The target was a bacterial monooxygenase: MKLLQIDFKMKGPWGKEMSMAFEGLAKDIAAEEHLIWKIWTENEATEEAGGIYLWQNEEALDRYVIKHIARLNSFGITEINSKKFDVNIPLTEIDRGKL

The starting binder was a nanobody, numbered sequentially along its chain: EVQLVESGGGLVQAGGSLRLSCAASGFTVSSYFMYWYRQAPGKQRVVVASIFKSGGAMYSNSVKGRFTISRDNAKNTVYLQMNSLKPEDTAVYYCARESFRGRKFSKHWGQGTQVTVSS

Structure prediction before any mutation:
């Protein structure tokens, strides 16, 4: 079980407009094999967007990162931060994090 | 063999419309992210529109509201409807399919079709 954090600079859209613009991509991501869930993140004030993803395994996460960064580059997004973490399961369960 | 054949380019007056077609063979268009790119003289090839496997679409800011990407799964063809054309839309337009095998990301490209918008 591995967690992926991605963020990047983006000029918009935000909020409801983001939801409408990216609905198709979100449905496609929902079909990714070995993805447990994704939280879509946005911060209009800092002009940043991204996601937090929980993966069943590291291999699936690593392959997805390569593909997704290339897609973001194809969309014209270039300043991408990507970090990979283990999950501390006992602490996450105490805090009622969804695993 | 994966092949992409663009058609529908030509000369058009500013404010006019064109519909580009990308006939695909060797794969099913609905199983891949499909793209339209364009390359103006002396510039890099840049994305114009994307269509996702689910049918959702994304557009560059320069064409949003004027261009529409779509597909016809029965004809295995991707389209780009271009309305309100401007001289700055003049470019070679390329259809592309992404390819992801192992850890290698690449694209399959068509030969391109020229679009020229005159004032």
């Amino acid at each position: 079980m591995k967690l992926l954090q991605i963020d990047f600079k983006m000029k918009g859209p935000w909020g409801k407009e983001m939801s409408m613009a990216f609905e198709g991509l979100a449905k496609d991501i929902a079909a990714e094999e070995h993805l447990i869930w994704k939280i879509w993140t946005e911060n209009e004030a800092t002009e940043e967007a991204g996601g937090i993803y929980l993966w069943q395994n590291e291999e699936a996460l690593d392959r997805y990162v390569i593909k997704h960064i290339a897609r973001l580059n194809s969309f014209g997004i270039t300043e991408i931060n990507s970090k990979k973490f283990d999950v501390n399961i006992p602490l996450t369960e105490i805090d009622r994090g969804k695993l | 063999e994966v092949q992409l054949v663009e058609s529908g380019g030509g000369l058009v007056q500013a404010g006019g419309s064109l519909r580009l077609s990308c006939a695909a063979s060797g794969f099913t268009v609905s199983s891949y992210f499909m793209y339209w790119y364009r390359q103006a003289p002396g510039k890099q090839r840049v994305v114009v529109a994307s269509i996702f496997k689910s049918g959702g679409a994304m557009y560059s800011n320069s064409v949003k509201g004027r261009f529409t990407i779509s597909r016809d799964n029965a004809k295995n063809t991707v389209y780009l409807q271009m309305n309100s054309l401007k001289p700055e839309d003049t470019a070679v337009y390329y259809c592309a399919r992404e390819s992801f095998r192992g850890r290698k990301f690449s694209k399959h490209w068509g030969q391109g079709t020229q679009v020229t918008v005159s004032s």

Every structure and every effect on binding described here was computed rather than measured.

The first trial combined S54->R, A57->T and S99->T in the binder. S54 had hydrogen-bonded to the backbone of target G24, A57 had grazed target A21, and S99 had no lasting contact. So edited, the binder was predicted to bind more readily, and it became the baseline. R54 lay against target G24, K27 and D28 and formed a salt bridge with D28, while neither threonine added a contact. The charge pair may have helped, but no single edit could be credited.

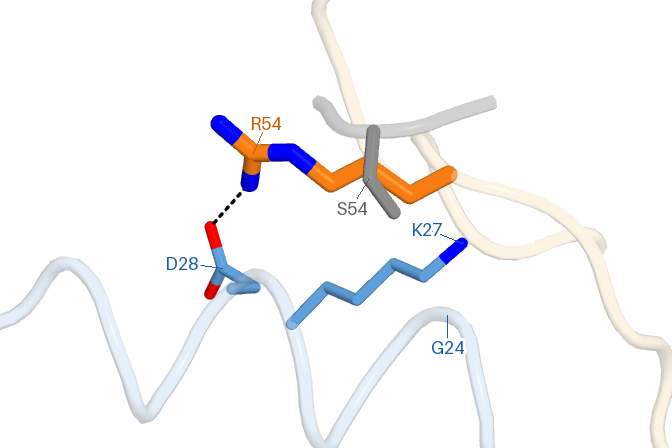
S54->R near target G24, K27 and D28, with the old side chain gray, the new one orange and target residues blue. Only one of the repeated predictions is pictured each time, with dashes for its possible hydrogen bonds; a bond that most other predictions lack is treated as absent in the text.

The second trial made Y35->H, G102->D and F105->E. Y35 had rested on target S74 and F75, G102 had a backbone hydrogen bond to target R63, and F105 had covered target K67, A70 and R71. With these edits, predicted binding suffered badly, and the baseline stood. No reliable complex emerged. Replacing two large rings with more polar groups probably cost packing, though the edits could not be separated.

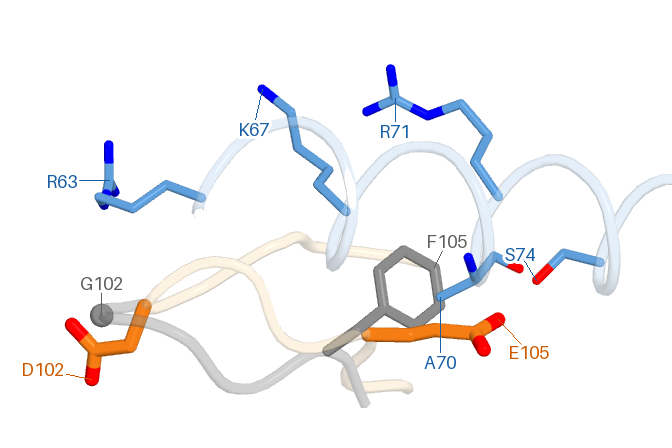
F105->E and G102->D, overlaid on the baseline pose, with target R63, K67, A70, R71 and S74.

Next, R54->E reversed the charge of the arginine paired with target D28. In the modelled complex this was a strongly affinity-reducing edit, and it was discarded. The binder could not be placed with confidence, plausibly because the new carboxylate repelled that of D28.

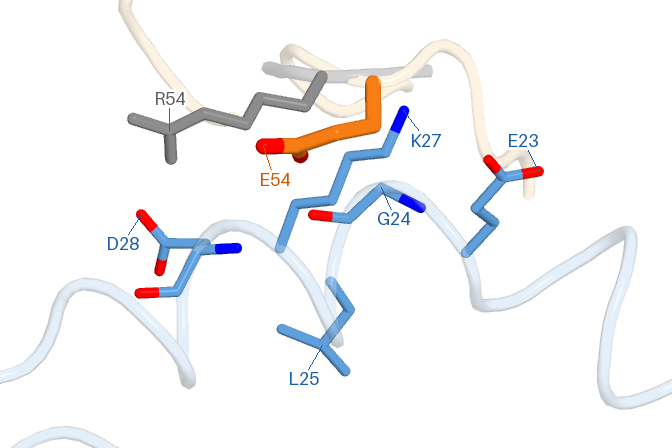
R54->E, overlaid on the baseline pose, near target G24, K27 and D28.

The fourth trial joined F52->D, R54->S and K107->F. F52 had nestled against target F22, L25 and F75, R54 had paired with target D28, and K107 had hydrogen-bonded to target S74. The variant showed far poorer predicted binding and was set aside. It had no dependable binding geometry. An aspartate among hydrophobic residues was one suspect, but this trial did not isolate it.

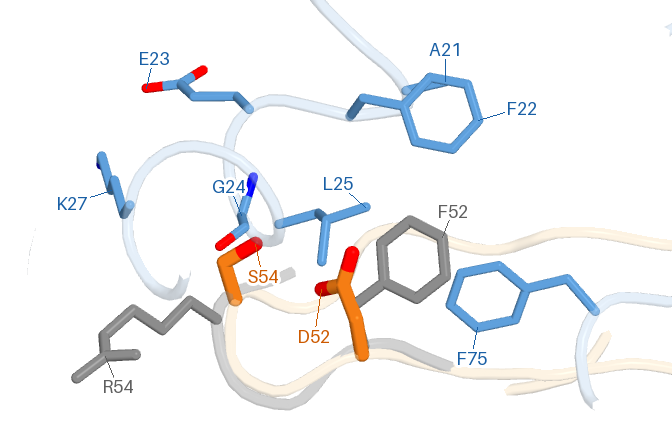
F52->D and R54->S, overlaid on the baseline pose, near target F22, G24, L25, K27 and F75.

K53->H replaced a binder lysine that formed its own salt bridge with target D28. This variant was one to drop, being expected to bind far worse. Its position on the target was uncertain. Histidine is shorter than lysine and mostly uncharged at neutral pH, so it was probably a poorer partner for the aspartate.

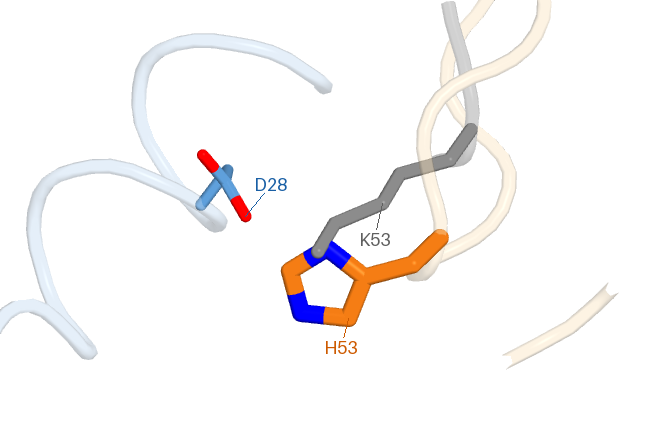
K53->H beside target D28.

F52->D was then tried alone, removing the ring that met target F22, L25 and F75. Carrying it, the binder was predicted to bind much less readily, and the baseline stayed. No credible complex was found. Burying a carboxylate strips away its water, and this nonpolar patch likely offered nothing in return. The edit was sufficient to account for the fourth trial's loss.

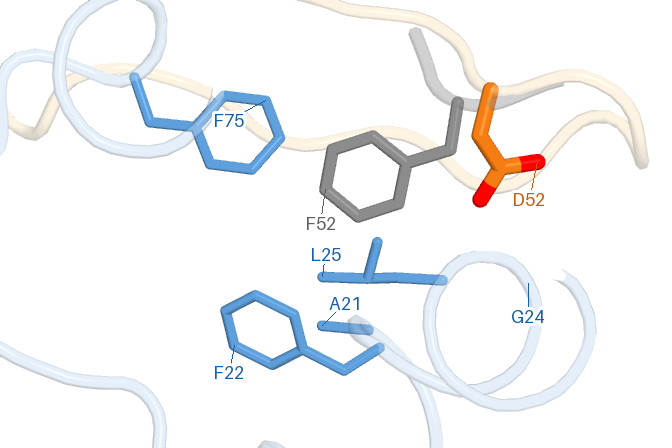
F52->D among target A21, F22, G24, L25 and F75.

The seventh trial, K107->Y, exchanged the lysine that hydrogen-bonded to target S74. Here predicted binding improved, and the variant became the baseline. Y107 only brushed target A70 and S74. Elsewhere, binder V47 gained contact with target F75, binder F52 met target G24, and binder K53 made a backbone hydrogen bond to target D28, while binder F33 and Y35 lost some packing. The gain may have reflected a resettling of the interface, since the tyrosine's own contacts hardly explained it.

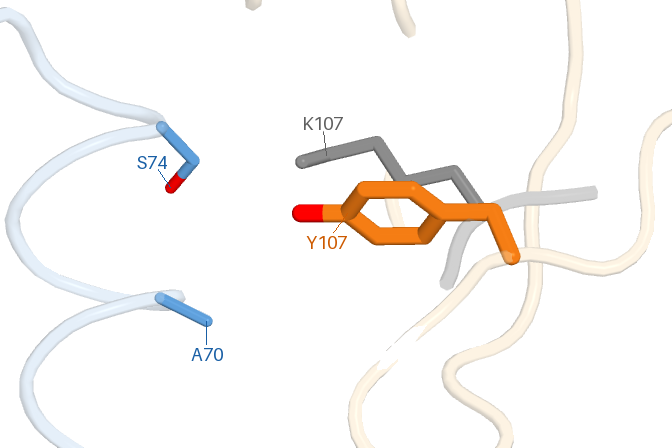
K107->Y beside target A70 and S74.

F33->N altered a CDR1 ring that lay against target L25, D28 and R71. For the binder in complex, the edit sharply reduced computed affinity and was not kept. No trustworthy arrangement of the two proteins remained. A small polar amide presumably could not cover the leucine and the arginine's long side chain as a phenyl ring had.

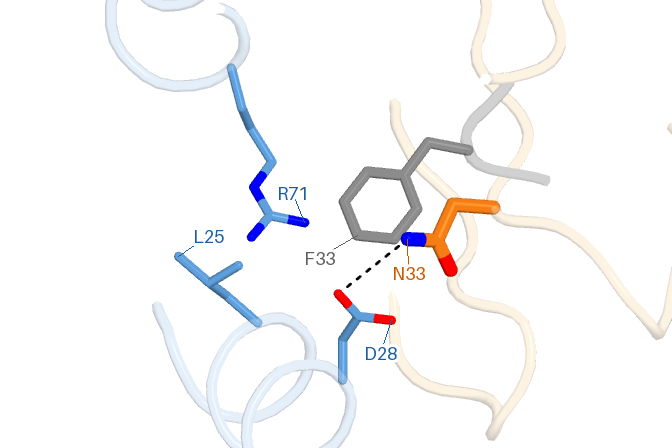
F33->N with target L25, D28 and R71.

The ninth trial brought together F33->I, K53->Q and G102->E. F33 had touched target L25, D28 and R71. K53 had a backbone hydrogen bond to target D28 and sat near the like charge of target R71, while G102 had a backbone hydrogen bond to target R63. The variant showed much poorer modelled binding and was rejected. Its placement was unresolved. Any relief of repulsion at position 53 was apparently outweighed, perhaps by the loss of the flat ring at 33.

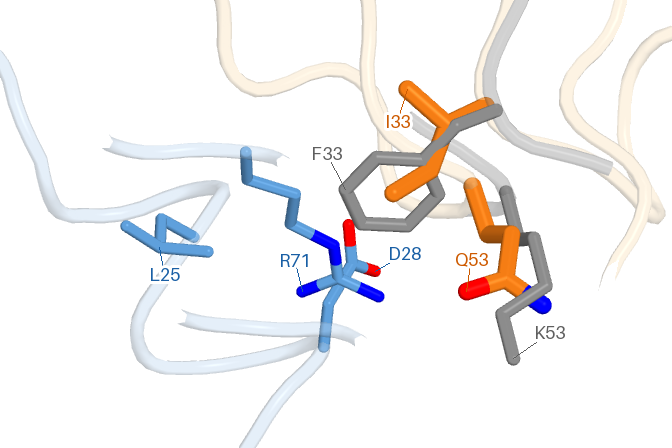
F33->I and K53->Q with target L25, D28 and R71.

The tenth trial paired R54->S with R101->D. By now R54 lay against target D28 and A31, with a backbone hydrogen bond to D28 but no salt bridge, and R101 had no stable partner on the target. This variant was a keeper, predicted to bind better, and became the baseline. The restored S54 fitted against target G24 and hydrogen-bonded to its backbone and to D28. Binder K53 was no longer close to target R71, although binder G102 and R103 lost their links to target R63 and D62, respectively. Serine's compact hydrogen bonding could have explained the gain, as could a less positive CDR3 facing a basic helix.

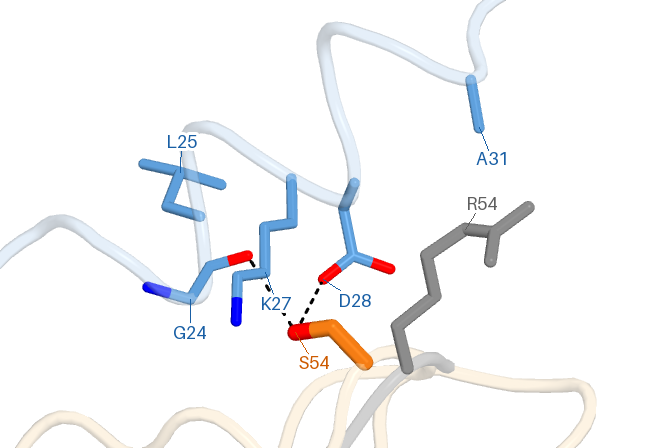
R54->S with target G24, L25, K27, D28 and A31.

G56->R put a long, charged side chain where glycine had just reached target G24. With it, the binder was expected to bind far less readily, and glycine was retained. No convincing complex formed. There may have been too little room for arginine, or the CDR2 turn may have needed glycine's backbone freedom.

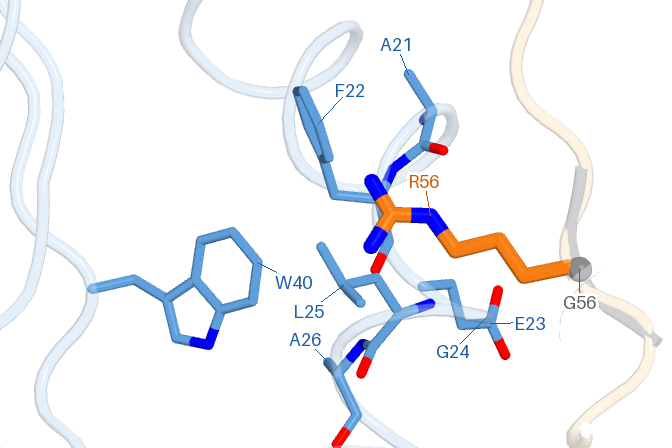
G56->R, overlaid on the baseline pose, near target A21 through A26 and W40.

G102->R changed a CDR3 glycine that skimmed target R63 and I66. In this case predicted binding was essentially unaffected, and the baseline was unchanged. R102 found no lasting contact, though neighbouring R103 gained a salt bridge with target D62 and packing against target I66. The new side chain probably pointed into solvent.

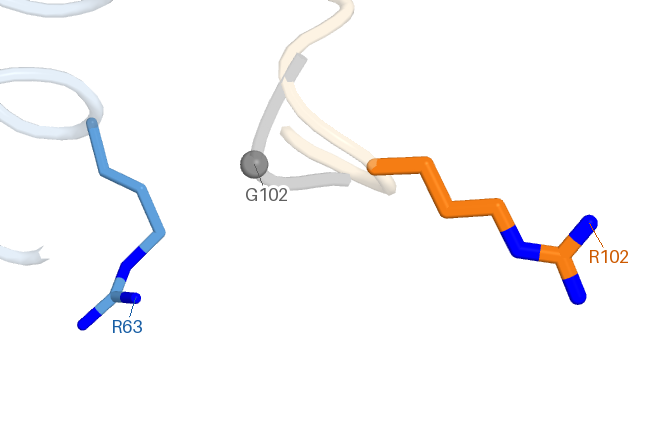
G102->R near target R63.

F100->W enlarged the binder ring seated on target R63, I66 and K67. Within the modelled complex, this was a severely affinity-reducing edit, and it was abandoned. W100 touched the same residues, so the contacts did not explain the loss. The bulkier indole may have fitted this stretch of helix less closely.

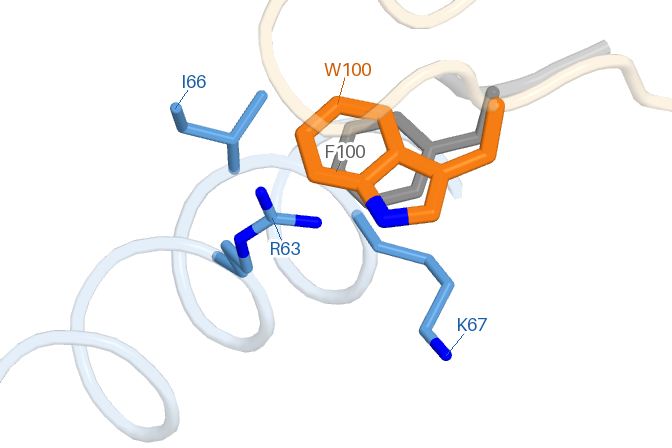
F100->W against target R63, I66 and K67.

Y35->T shortened a residue that by then made only glancing contact with target R71, S74 and F75. The variant showed far weaker computed binding and was not adopted. It could not be positioned reliably. Such light contacts seemed too little to account for this, so the tyrosine may have supported neighbouring binder side chains.

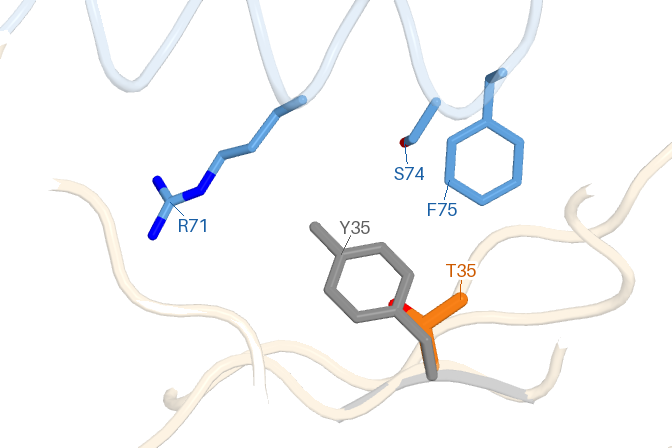
Y35->T, overlaid on the baseline pose, with target R71, S74 and F75.

The fifteenth trial made F52->Y, Y59->H and Y107->W. F52 had pressed on target G24 and L25, Y59 had grazed target F75, and Y107 had grazed target S74. The variant was dropped, as it was predicted to bind far worse. Y52 and H59 kept their predecessors' contacts, and W107 sat more fully on S74, leaving no evident cause. A hydroxyl at the hydrophobic patch was one possibility, untested on its own.

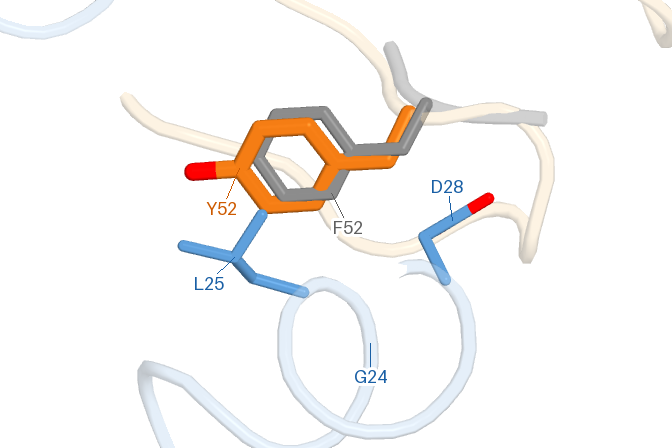
F52->Y with target G24, L25 and D28.

T57->Y placed a ring where threonine had lightly touched target A21. Thus altered, the binder was predicted to bind about as before, and T57 stayed. The tyrosine also merely brushed A21, suggesting a rim position where extra bulk was neither used nor penalized.

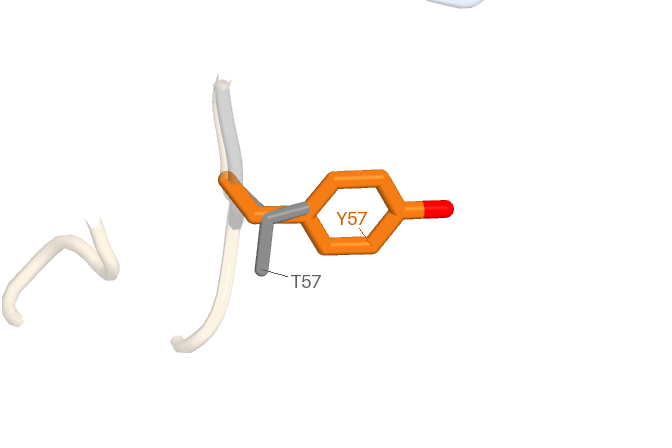
T57->Y on the binder, with no target residue near enough to draw.

The seventeenth trial combined F52->D, S54->G and Y107->K. F52 had rested on target G24 and L25, S54 had hydrogen-bonded to target G24 and D28, and Y107 had skimmed target S74. Under these edits, modelled binding suffered greatly, and the baseline held. No well-defined complex resulted. F52->D had already been damaging alone, so little could be inferred about its companions.

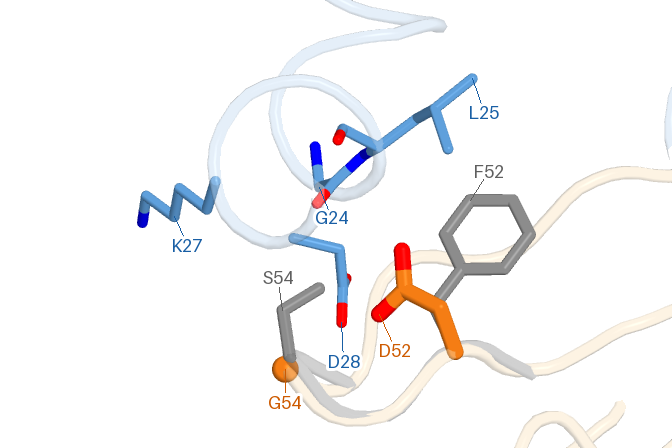
S54->G and F52->D, overlaid on the baseline pose, with target G24, L25, K27 and D28.

Y107->N substituted a small amide for the ring at the edge of target S74. For the complex, the edit greatly reduced predicted affinity and was left out. N107 made no persistent contact, while binder K53 gained packing against target D28. These small shifts did not explain so large a loss, although tyrosine's bulk may have helped shape CDR3.

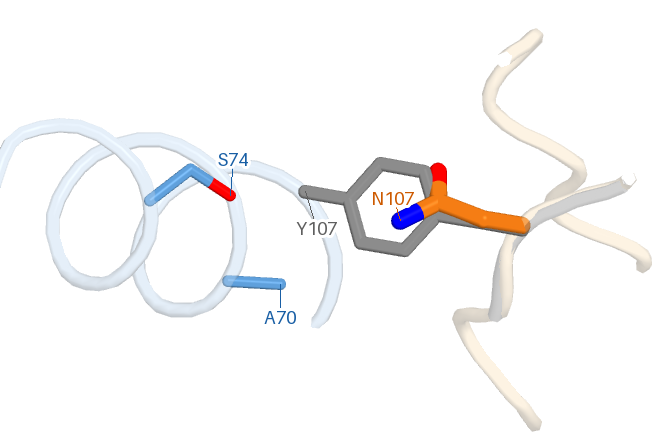
Y107->N near target A70 and S74.

The best design was the baseline from the tenth trial, predicted to bind far better than the start and with a confidently modelled interface. It carried A57->T, S99->T, R101->D and K107->Y, with position 54 back at serine: EVQLVESGGGLVQAGGSLRLSCAASGFTVSSYFMYWYRQAPGKQRVVVASIFKSGGTMYSNSVKGRFTISRDNAKNTVYLQMNSLKPEDTAVYYCARETFDGRKFSYHWGQGTQVTVSS

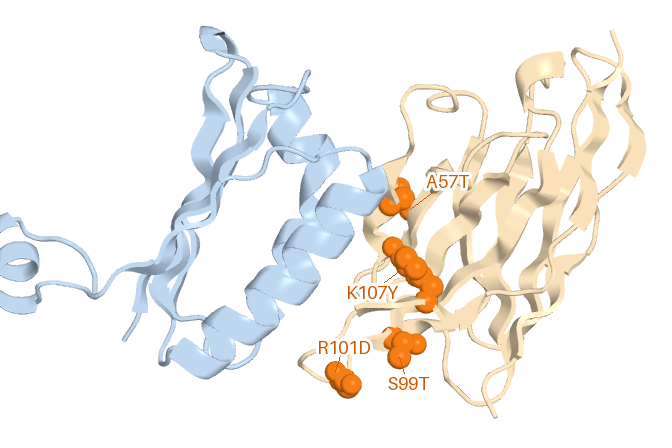
The final complex, with the target pale blue, the binder pale orange and side chains that differ from the start as orange spheres.

The predictions favored a binder that laid hydrophobic side chains across the target's helices. Binder F33, V47, F52 and M58 covered the patch around target F22, L25 and F75, while binder F100 and F105 followed the helix from target R63 to A70. Polar partners completed the interface, with binder K53 and S54 at target D28 and binder E98 paired with target R71. Tyrosine was preferred at binder positions 35 and 107, and glycine at 56, despite their faint contacts, whereas 57 and 102 each tolerated a larger residue.

The predictions disfavored acidic side chains at binder positions 52 and 54, histidine at 53, arginine at 56, tryptophan at 100, and small polar replacements for the rings at 33, 35 and 107. They favored keeping the central phenylalanines intact and adjusting the residues around them.